# Fitting a nanobody to a bacterial inorganic diphosphatase

How does a binder grip a surface where charged and oily groups sit side by side? This site on a bacterial inorganic diphosphatase combines a run of aspartates, a strand bearing valine and isoleucines, and a helix carrying lysines. Covering nonpolar groups is generally favorable, but taking water away from charges has a cost.

Target sequence: MSSLAENYLGKNVDLIIDRSLGSKHPKHSFIYEVNYGYVPNTVSGDGEELDAYFLGADKPLKKASGQCIAIIHRLDDDDDKLVVISKNIKDFTDKEIKKLTDFQEKFFKSVIIRKSN

Starting nanobody: EVQLVESGGGLVQPGRSLTLSCAASGFTVGTNYMGWYRQAPGKQRELVAAIYRTYTGYADSVKGRFTISRDNAKNSIYLQMNSLRPEDTALYYCALMDIIETGDYSYIERYWGQGTQVTVSS

This is the structural model for those sequences.
């Protein structure tokens, strides 16, 4: 079983962006509408590094850093994605996160997890 | 009404074991996303183990020592804690991570028990 992605909530995270804003998915017919990448030196449930959406940038990036504000948990395949935001953004609502990530998440049944009270 | 009642905490020596229990009412544990959290003094509450359908997950600090399990007949979840260390000292909470669907998106809302204290000291 993988590391619990939920424990990244509220922490600053450094990302390598391997699917930059505007790039085409290598196998599917969609365009990345935000920068997408991974946290280096982590292991998720599928044995790969832990993936992340980076929100709040309007240009393609190769790397990014920011606060993890949410987790997207995919219900059917035990796979989690971090939601990391640009330092100049205070927060995004759950509805905004859904809208910004739906280009990829629409293919999955997903739930948004926030930091616990 | 959702209720979660933790039990099984106590004072134990390092290297010993404890089993925590969480009896649930108002919902069925077997169909829900649930977990054990802990909070040490001055620290934020952290998720240590989670269970959903056939999936389980553990924090790195407890992997290989803690096991989460479910008994649907008793509508309960458990945390078996082996090889306990002083850093495991905390108030342990059972949680329901309830999935709320709005029609546009889904999100988690948490319900908590009162917690059960685990103290590991020489």
């Amino acid at each position: 079983m993988s590391s619990l992605a939920e424990n990244y909530l509220g922490k600053n995270v450094d990302l390598i962006i391997d699917r930059s804003l505007g790039s085409k998915h290598p196998k599917h017919s969609f365009i990345y509408e935000v920068n997408y990448g991974y946290v280096p030196n982590t292991v998720s449930g599928d044995g790969e590094e832990l993936d992340a959406y980076f929100l709040g940038a309007d240009k393609p990036l190769k790397k990014a850093s920011g606060q993890c504000i949410a987790i997207i948990h995919r219900l059917d395949d035990d796979d989690d994605k971090l939601v990391v935001i640009s330092k100049n953004i205070k927060d995004f609502t759950d509805k905004e996160i859904k809208k910004l990530t739906d280009f990829q998440e629409k293919f999955f049944k997903s739930v948004i997890i926030r930091k616990s009270n | 009404e959702v209720q979660l009642v933790e039990s099984g905490g106590g004072l134990v020596q390092p290297g010993r074991s404890l089993t925590l229990s969480c009896a649930a009412s108002g919902f069925t544990v077997g169909t829900n996303y649930m977990g054990w959290y802990r909070q040490a003094p001055g620290k934020q509450r952290e998720l240590v183990a989670a269970i959903y359908r056939t999936y389980t997950g553990y924090a790195d600090s407890v992997k290989g020592r803690f096991t989460i399990s479910r008994d649907n007949a008793k509508n309960s979840i458990y945390l078996q804690m082996n090889s306990l260390r002083p850093e495991d000292t905390a108030l342990y909470y059972c949680a329901l991570m309830d999935i709320i669907e709005t029609g546009d998106y889904s999100y988690i809302e948490r319900y908590w028990g009162q917690g059960t204290q685990v103290t590991v000291s020489s």

All structures and binding effects described here come from computation, not measurement. Numbering is sequential along each chain rather than by an antibody scheme. Each trial alters the working design, the best one so far.

## 1. Y55G, E101D, S106V

Binder Tyr55 contacts target Asp76 and Asp78, Glu101 pairs with target Lys109, and Ser106 lies along target Val111 and Ile112. How should this variant rank against the working design?

Far below it, by prediction. No reliable pose emerges, and this trial cannot separate the replacements.

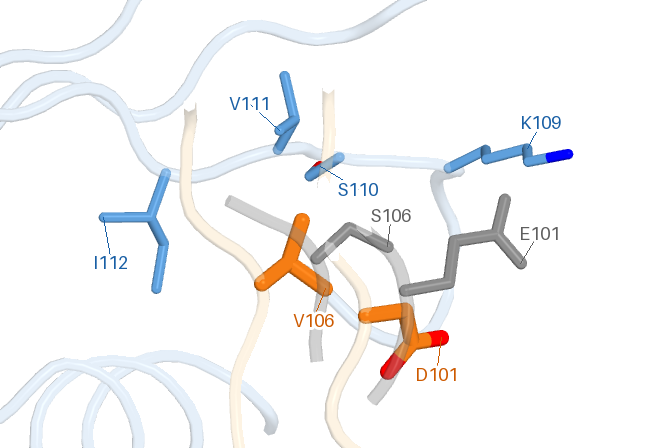
S106V and E101D on the earlier pose near target Lys109 and Val111, with old side chains gray, new ones orange and target residues blue. Here and below, any dashes link polar atoms that lie close in one sampled model; some don't hold up in repeat predictions, and the text doesn't count them.

## 2. A59V, D104Y, S106D

Binder Ala59 grazes target Leu4 and Asn7, Asp104 grazes target Lys95 and Lys98, and Ser106 rests on target Val111. Might this variant bind more poorly?

Yes, much poorer binding is expected. Without a credible complex, the cause stays open.

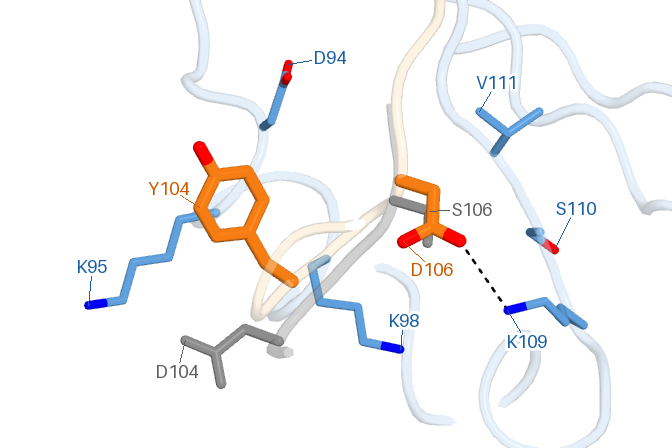
S106D and D104Y near target Lys95, Lys98 and Val111.

## 3. Y107F

Binder Tyr107 leans on target Ile112. Is removing its hydroxyl bad news for binding?

Neither good nor bad, the prediction says, and tyrosine stays. Phenylalanine lightly brushes target Asp94, Val111 and Ile112, and the hydroxyl appears dispensable.

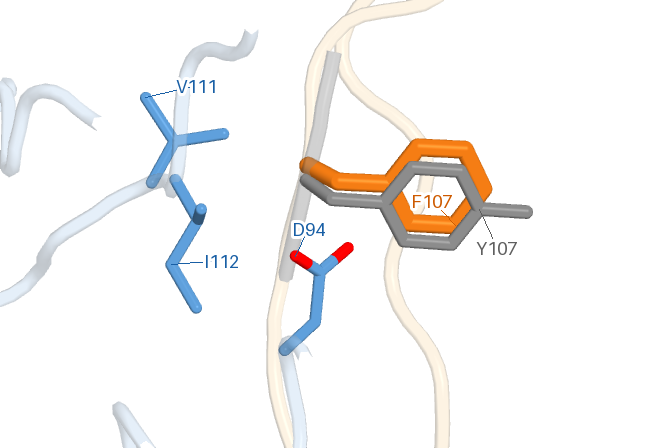
Y107F near target Asp94, Val111 and Ile112.

## 4. Y105P

Binder Tyr105, in CDR3, lies against target Asp94, Lys95, Lys98 and Ile112. What happens to binding with proline here?

Predicted binding drops sharply, leaving no dependable pose. Proline removes a broad ring and restricts the backbone, and either could be responsible.

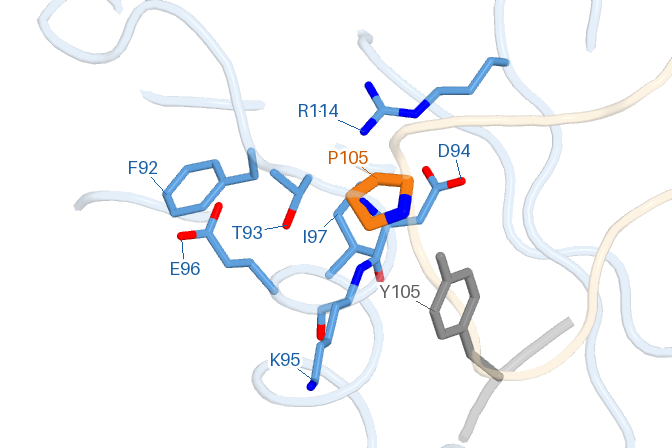
Y105P on the earlier pose near target Asp94 and Lys95.

## 5. T31N, Y105R, R110H

Binder Thr31 has no lasting contact, Tyr105 covers the target helix at Lys95, and Arg110 pairs with target Glu6. Where should this variant rank?

Far below the working design in predicted binding. Its placement is uncertain, though altering two CDR3 contact residues plausibly hurts.

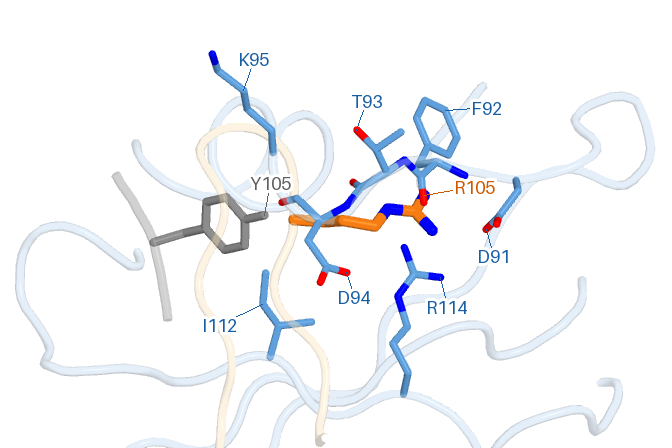
Y105R on the earlier pose near target Asp94, Lys95 and Ile112.

## 6. R110P

Binder Arg110 forms a salt bridge with target Glu6, hydrogen-bonds to the target's Arg114 backbone and touches its Ser116. Might proline weaken binding?

Yes, a large loss is expected, and no convincing pose appears. Proline offers neither charge nor hydrogen-bond donors, and may also distort the loop.

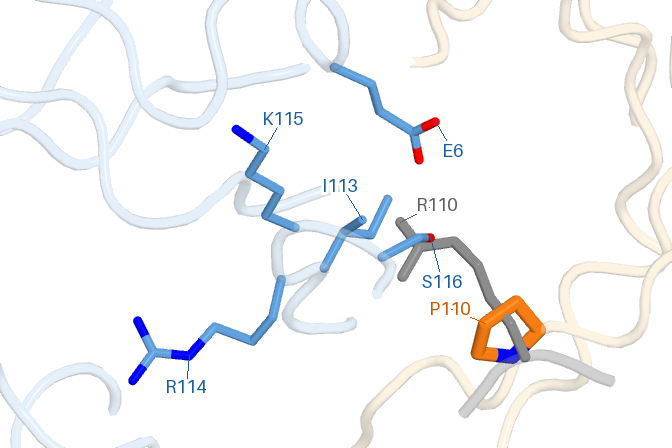
R110P near target Glu6, Arg114 and Ser116.

## 7. Y52D, G57L, D104I

Binder Tyr52 rests on target Leu75, Gly57 skims target Ser2 and Leu4, and Asp104 skims target Lys95 and Lys98. Are these replacements bad news?

Yes, very bad for predicted binding. The pose is unresolved, so repulsion between Asp52 and the target's aspartates is only one possibility.

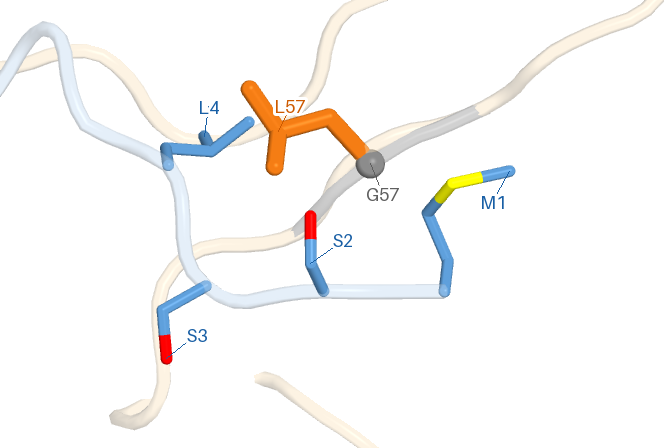
G57L on the earlier pose near target Ser2 and Leu4.

## 8. E101D

Binder Glu101 forms a salt bridge with target Lys109. What happens when this CDR3 side chain is shortened?

Binding is predicted to fall steeply, with no trustworthy pose. The charge is unchanged, so reach or loop shape may matter. This replacement alone could account for trial 1.

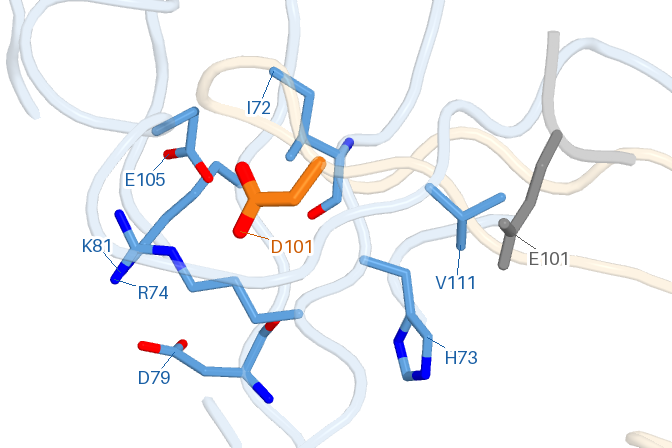
E101D on the earlier pose near target His73 and Val111.

## 9. I99K

Binder Ile99, in CDR3, nestles against target Leu75 and Val111. How should a lysine variant rank?

Far below the working design, as computed. No clear complex emerges, probably because a charge suits these nonpolar neighbors poorly.

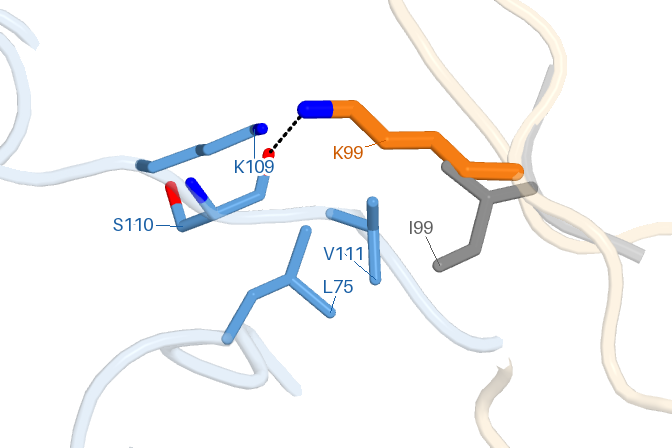
I99K near target Leu75 and Val111.

## 10. Y55K

Binder Tyr55, in CDR2, hydrogen-bonds to the target's Asp76 backbone and lies against its Asp78. Might lysine bind more poorly?

No, it is expected to bind better, and Y55K joins the working design. Lys55 still touches Asp78, but the Asp76 bond goes, as does one between binder Asp60 and target Ser3. No new salt bridge appears, so general attraction to the acidic patch may explain the gain.

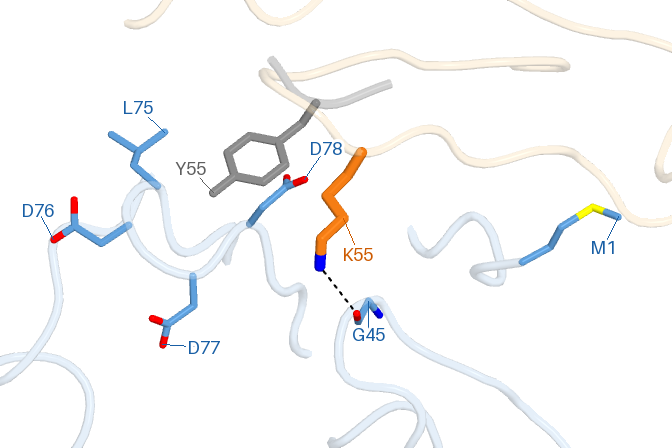
Y55K near target Asp76, Asp77 and Asp78.

## 11. M97Y, S106L, I108V

Binder Met97 has no regular partner, while Ser106 and Ile108 touch target Val111 and pair backbones with target Ile112. Is replacing all three bad news?

Yes, predicted binding is far weaker. The pose is unreliable, so disturbed strand pairing remains a guess.

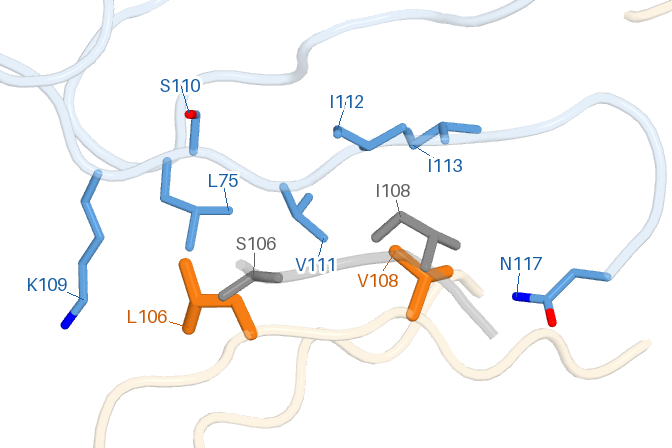
S106L and I108V near target Val111, Ile112 and Ile113.

## 12. R53I, K55Y, I108Y

Binder Arg53 pairs with target Asp76, Lys55 touches target Asp78, and Ile108 covers target Val111 and Ile113. What happens to binding?

It is expected to fall greatly. Ile53 loses the salt bridge, Tyr55 meets target Asp77 and Asp78, and Tyr108 retains only Ile113, losing its backbone bond. Reduced positive charge and poorer strand pairing may both contribute.

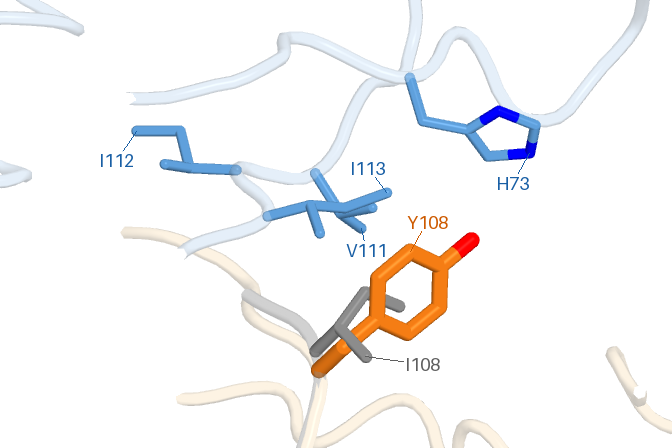
I108Y near target Val111, Ile112 and Ile113.

## 13. A50N, Y52K, Y58S

In the binder's CDR2, Ala50 and Tyr58 graze the target's N-terminal segment, while Tyr52 rests on target Leu75. How should this variant rank?

Above the working design in predicted binding, so all three replacements carry forward. Lys52 lies against target His73 and Asp78 and forms a salt bridge with Asp80. Binder Arg53 and Thr54 gain backbone hydrogen bonds to Asp78, while Asn50 and Ser58 remain peripheral. Better matching of the acidic patch is plausible, but no single replacement can be credited.

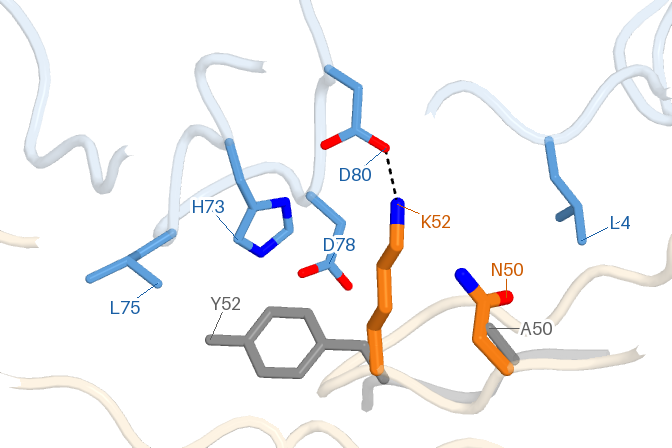
Y52K and A50N near target Leu4, His73, Asp78 and Asp80.

## 14. K55Y, E101Y, I108L

Binder Lys55 now hydrogen-bonds to target Asp77 and Asp78, Glu101 has no persistent contact, and Ile108 pairs with target Ile112. Might this variant bind more poorly?

Yes, much poorer binding is expected. Tyr55 merely rests on Asp78, Tyr101 grazes target Leu75, and Leu108 loses the backbone bond. Binder Arg53 also loses its salt bridge, suggesting a loosened polar network.

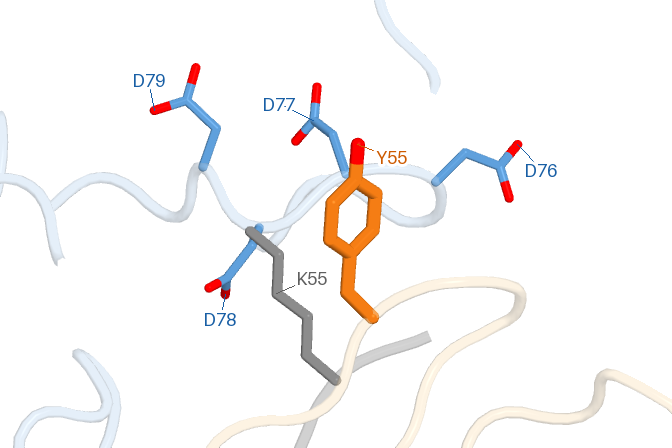
K55Y near target Asp76, Asp77 and Asp78.

## 15. S58Y, T102S, I108L

Binder Ser58 skims target Ser2 and Leu4, Thr102 has no stable partner, and Ile108 covers target Val111 and Ile113. Is this combination bad news?

Yes, predicted binding is weaker. Tyr58 reaches target Met1 and Leu108 keeps the strand contacts, but binder Arg53 loses its bridge to target Asp76. The local contacts do not explain the decline.

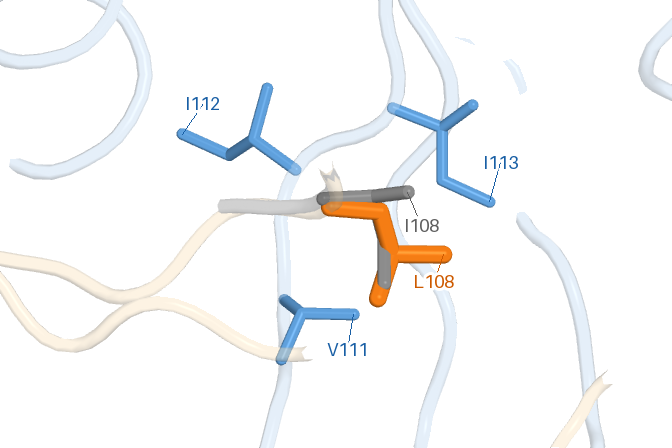
I108L near target Val111, Ile112 and Ile113.

## 16. R53K, I99R, D104W

Binder Arg53 pairs with target Asp76, Ile99 covers target Leu75 and Val111, and Asp104 now pairs with target Lys95. What happens to binding?

It plunges in the prediction, with no settled pose. Charge at position 99 is a suspect, as in trial 9, but is not isolated here.

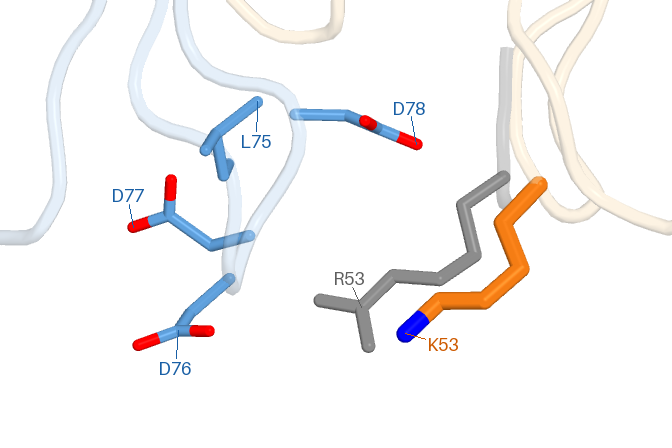
R53K on the earlier pose near target Leu75, Asp76 and Asp78.

## 17. K52S, S58V, S106V

Binder Lys52 bridges to target Asp80, Ser58 skims target Ser2 and Leu4, and Ser106 pairs backbones with target Ile112. Where should this variant rank?

Far below the working design, by prediction. Ser52 hydrogen-bonds to target Asp78 but loses Asp80, and Val106 loses the backbone bond. Binder Arg53 and Asp104 lose their salt bridges, while Glu101 regains its own. The losses apparently outweigh the gains.

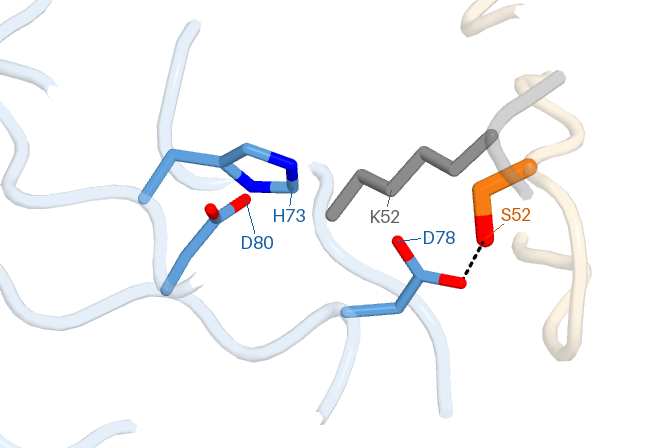
K52S near target His73, Asp78 and Asp80.

## 18. G57F

Binder Gly57, in CDR2, only brushes target Leu4. Might phenylalanine weaken binding?

Yes, far weaker binding is expected, without a reliable pose. The position may lack room or need glycine's flexibility, which also fits trial 7.

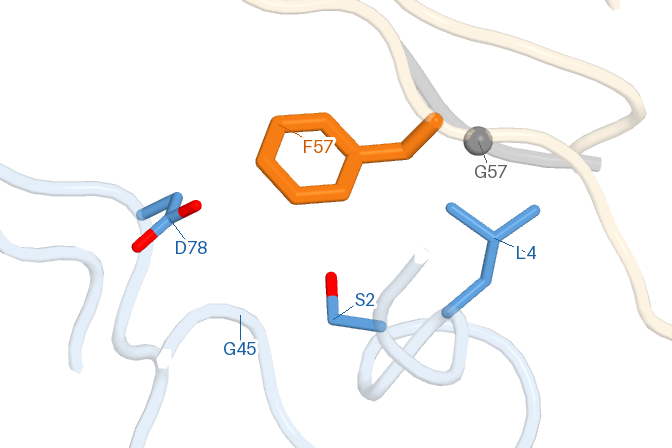
G57F near target Ser2, Leu4 and Asp78.

## 19. S106F

Binder Ser106 touches target Val111 and pairs backbones with target Ile112. Is phenylalanine bad news?

No, predicted binding is similar, and serine stays. Phe106 contacts target Leu75, Lys109 and Val111, perhaps offsetting the loss of its backbone bond and of the salt bridges from binder Arg53 and Asp104. Bulk alone therefore seems tolerable here.

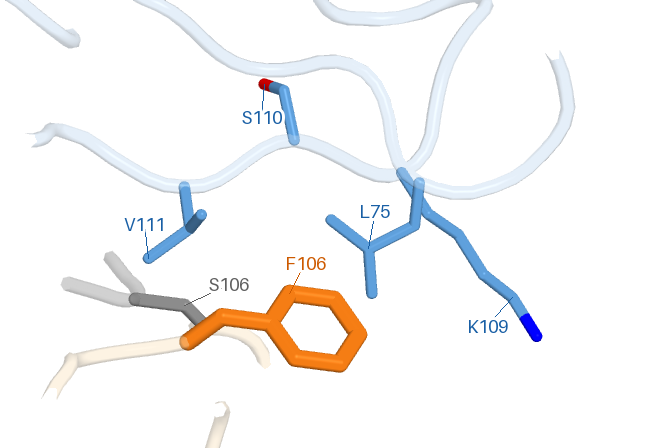
S106F near target Leu75, Lys109 and Val111.

## What this target wants

The best design carries A50N, Y52K, Y55K and Y58S. It is predicted to bind far better than the start, with moderate confidence in its modelled interface.

Final sequence: EVQLVESGGGLVQPGRSLTLSCAASGFTVGTNYMGWYRQAPGKQRELVANIKRTKTGSADSVKGRFTISRDNAKNSIYLQMNSLRPEDTALYYCALMDIIETGDYSYIERYWGQGTQVTVSS

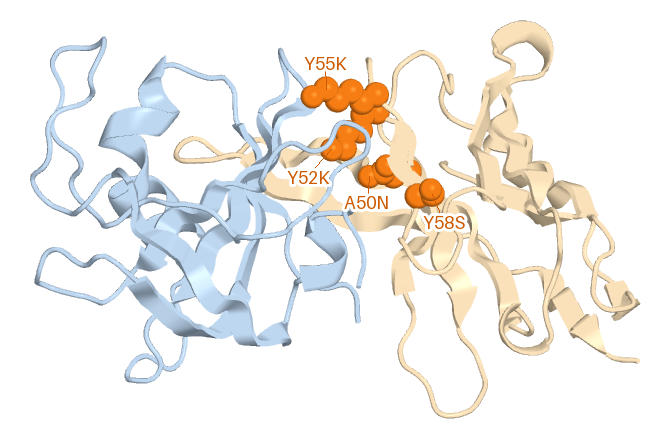
The final complex, with the target pale blue, the binder pale orange and side chains that differ from the start as orange spheres.

The predictions favor a positive, hydrogen-bonding CDR2, with binder Lys52, Arg53, Thr54 and Lys55 facing the target's aspartates. In CDR3, they favor nonpolar Ile99 and Ile108 over target Leu75, Val111 and Ile113, with binder positions 106 and 108 pairing backbones with target Ile112. Binder Tyr105 supplies a ring against the target's helix, while Arg110 and framework Tyr37 hold target Glu6.

Phenylalanine at binder position 106 or 107 appears tolerated, without benefit. Single replacements argue against lysine at 99, proline at 105 or 110, and a bulky ring at 57. Shortening Glu101 is also disfavored in the starting design, although its salt bridge is absent from the final one.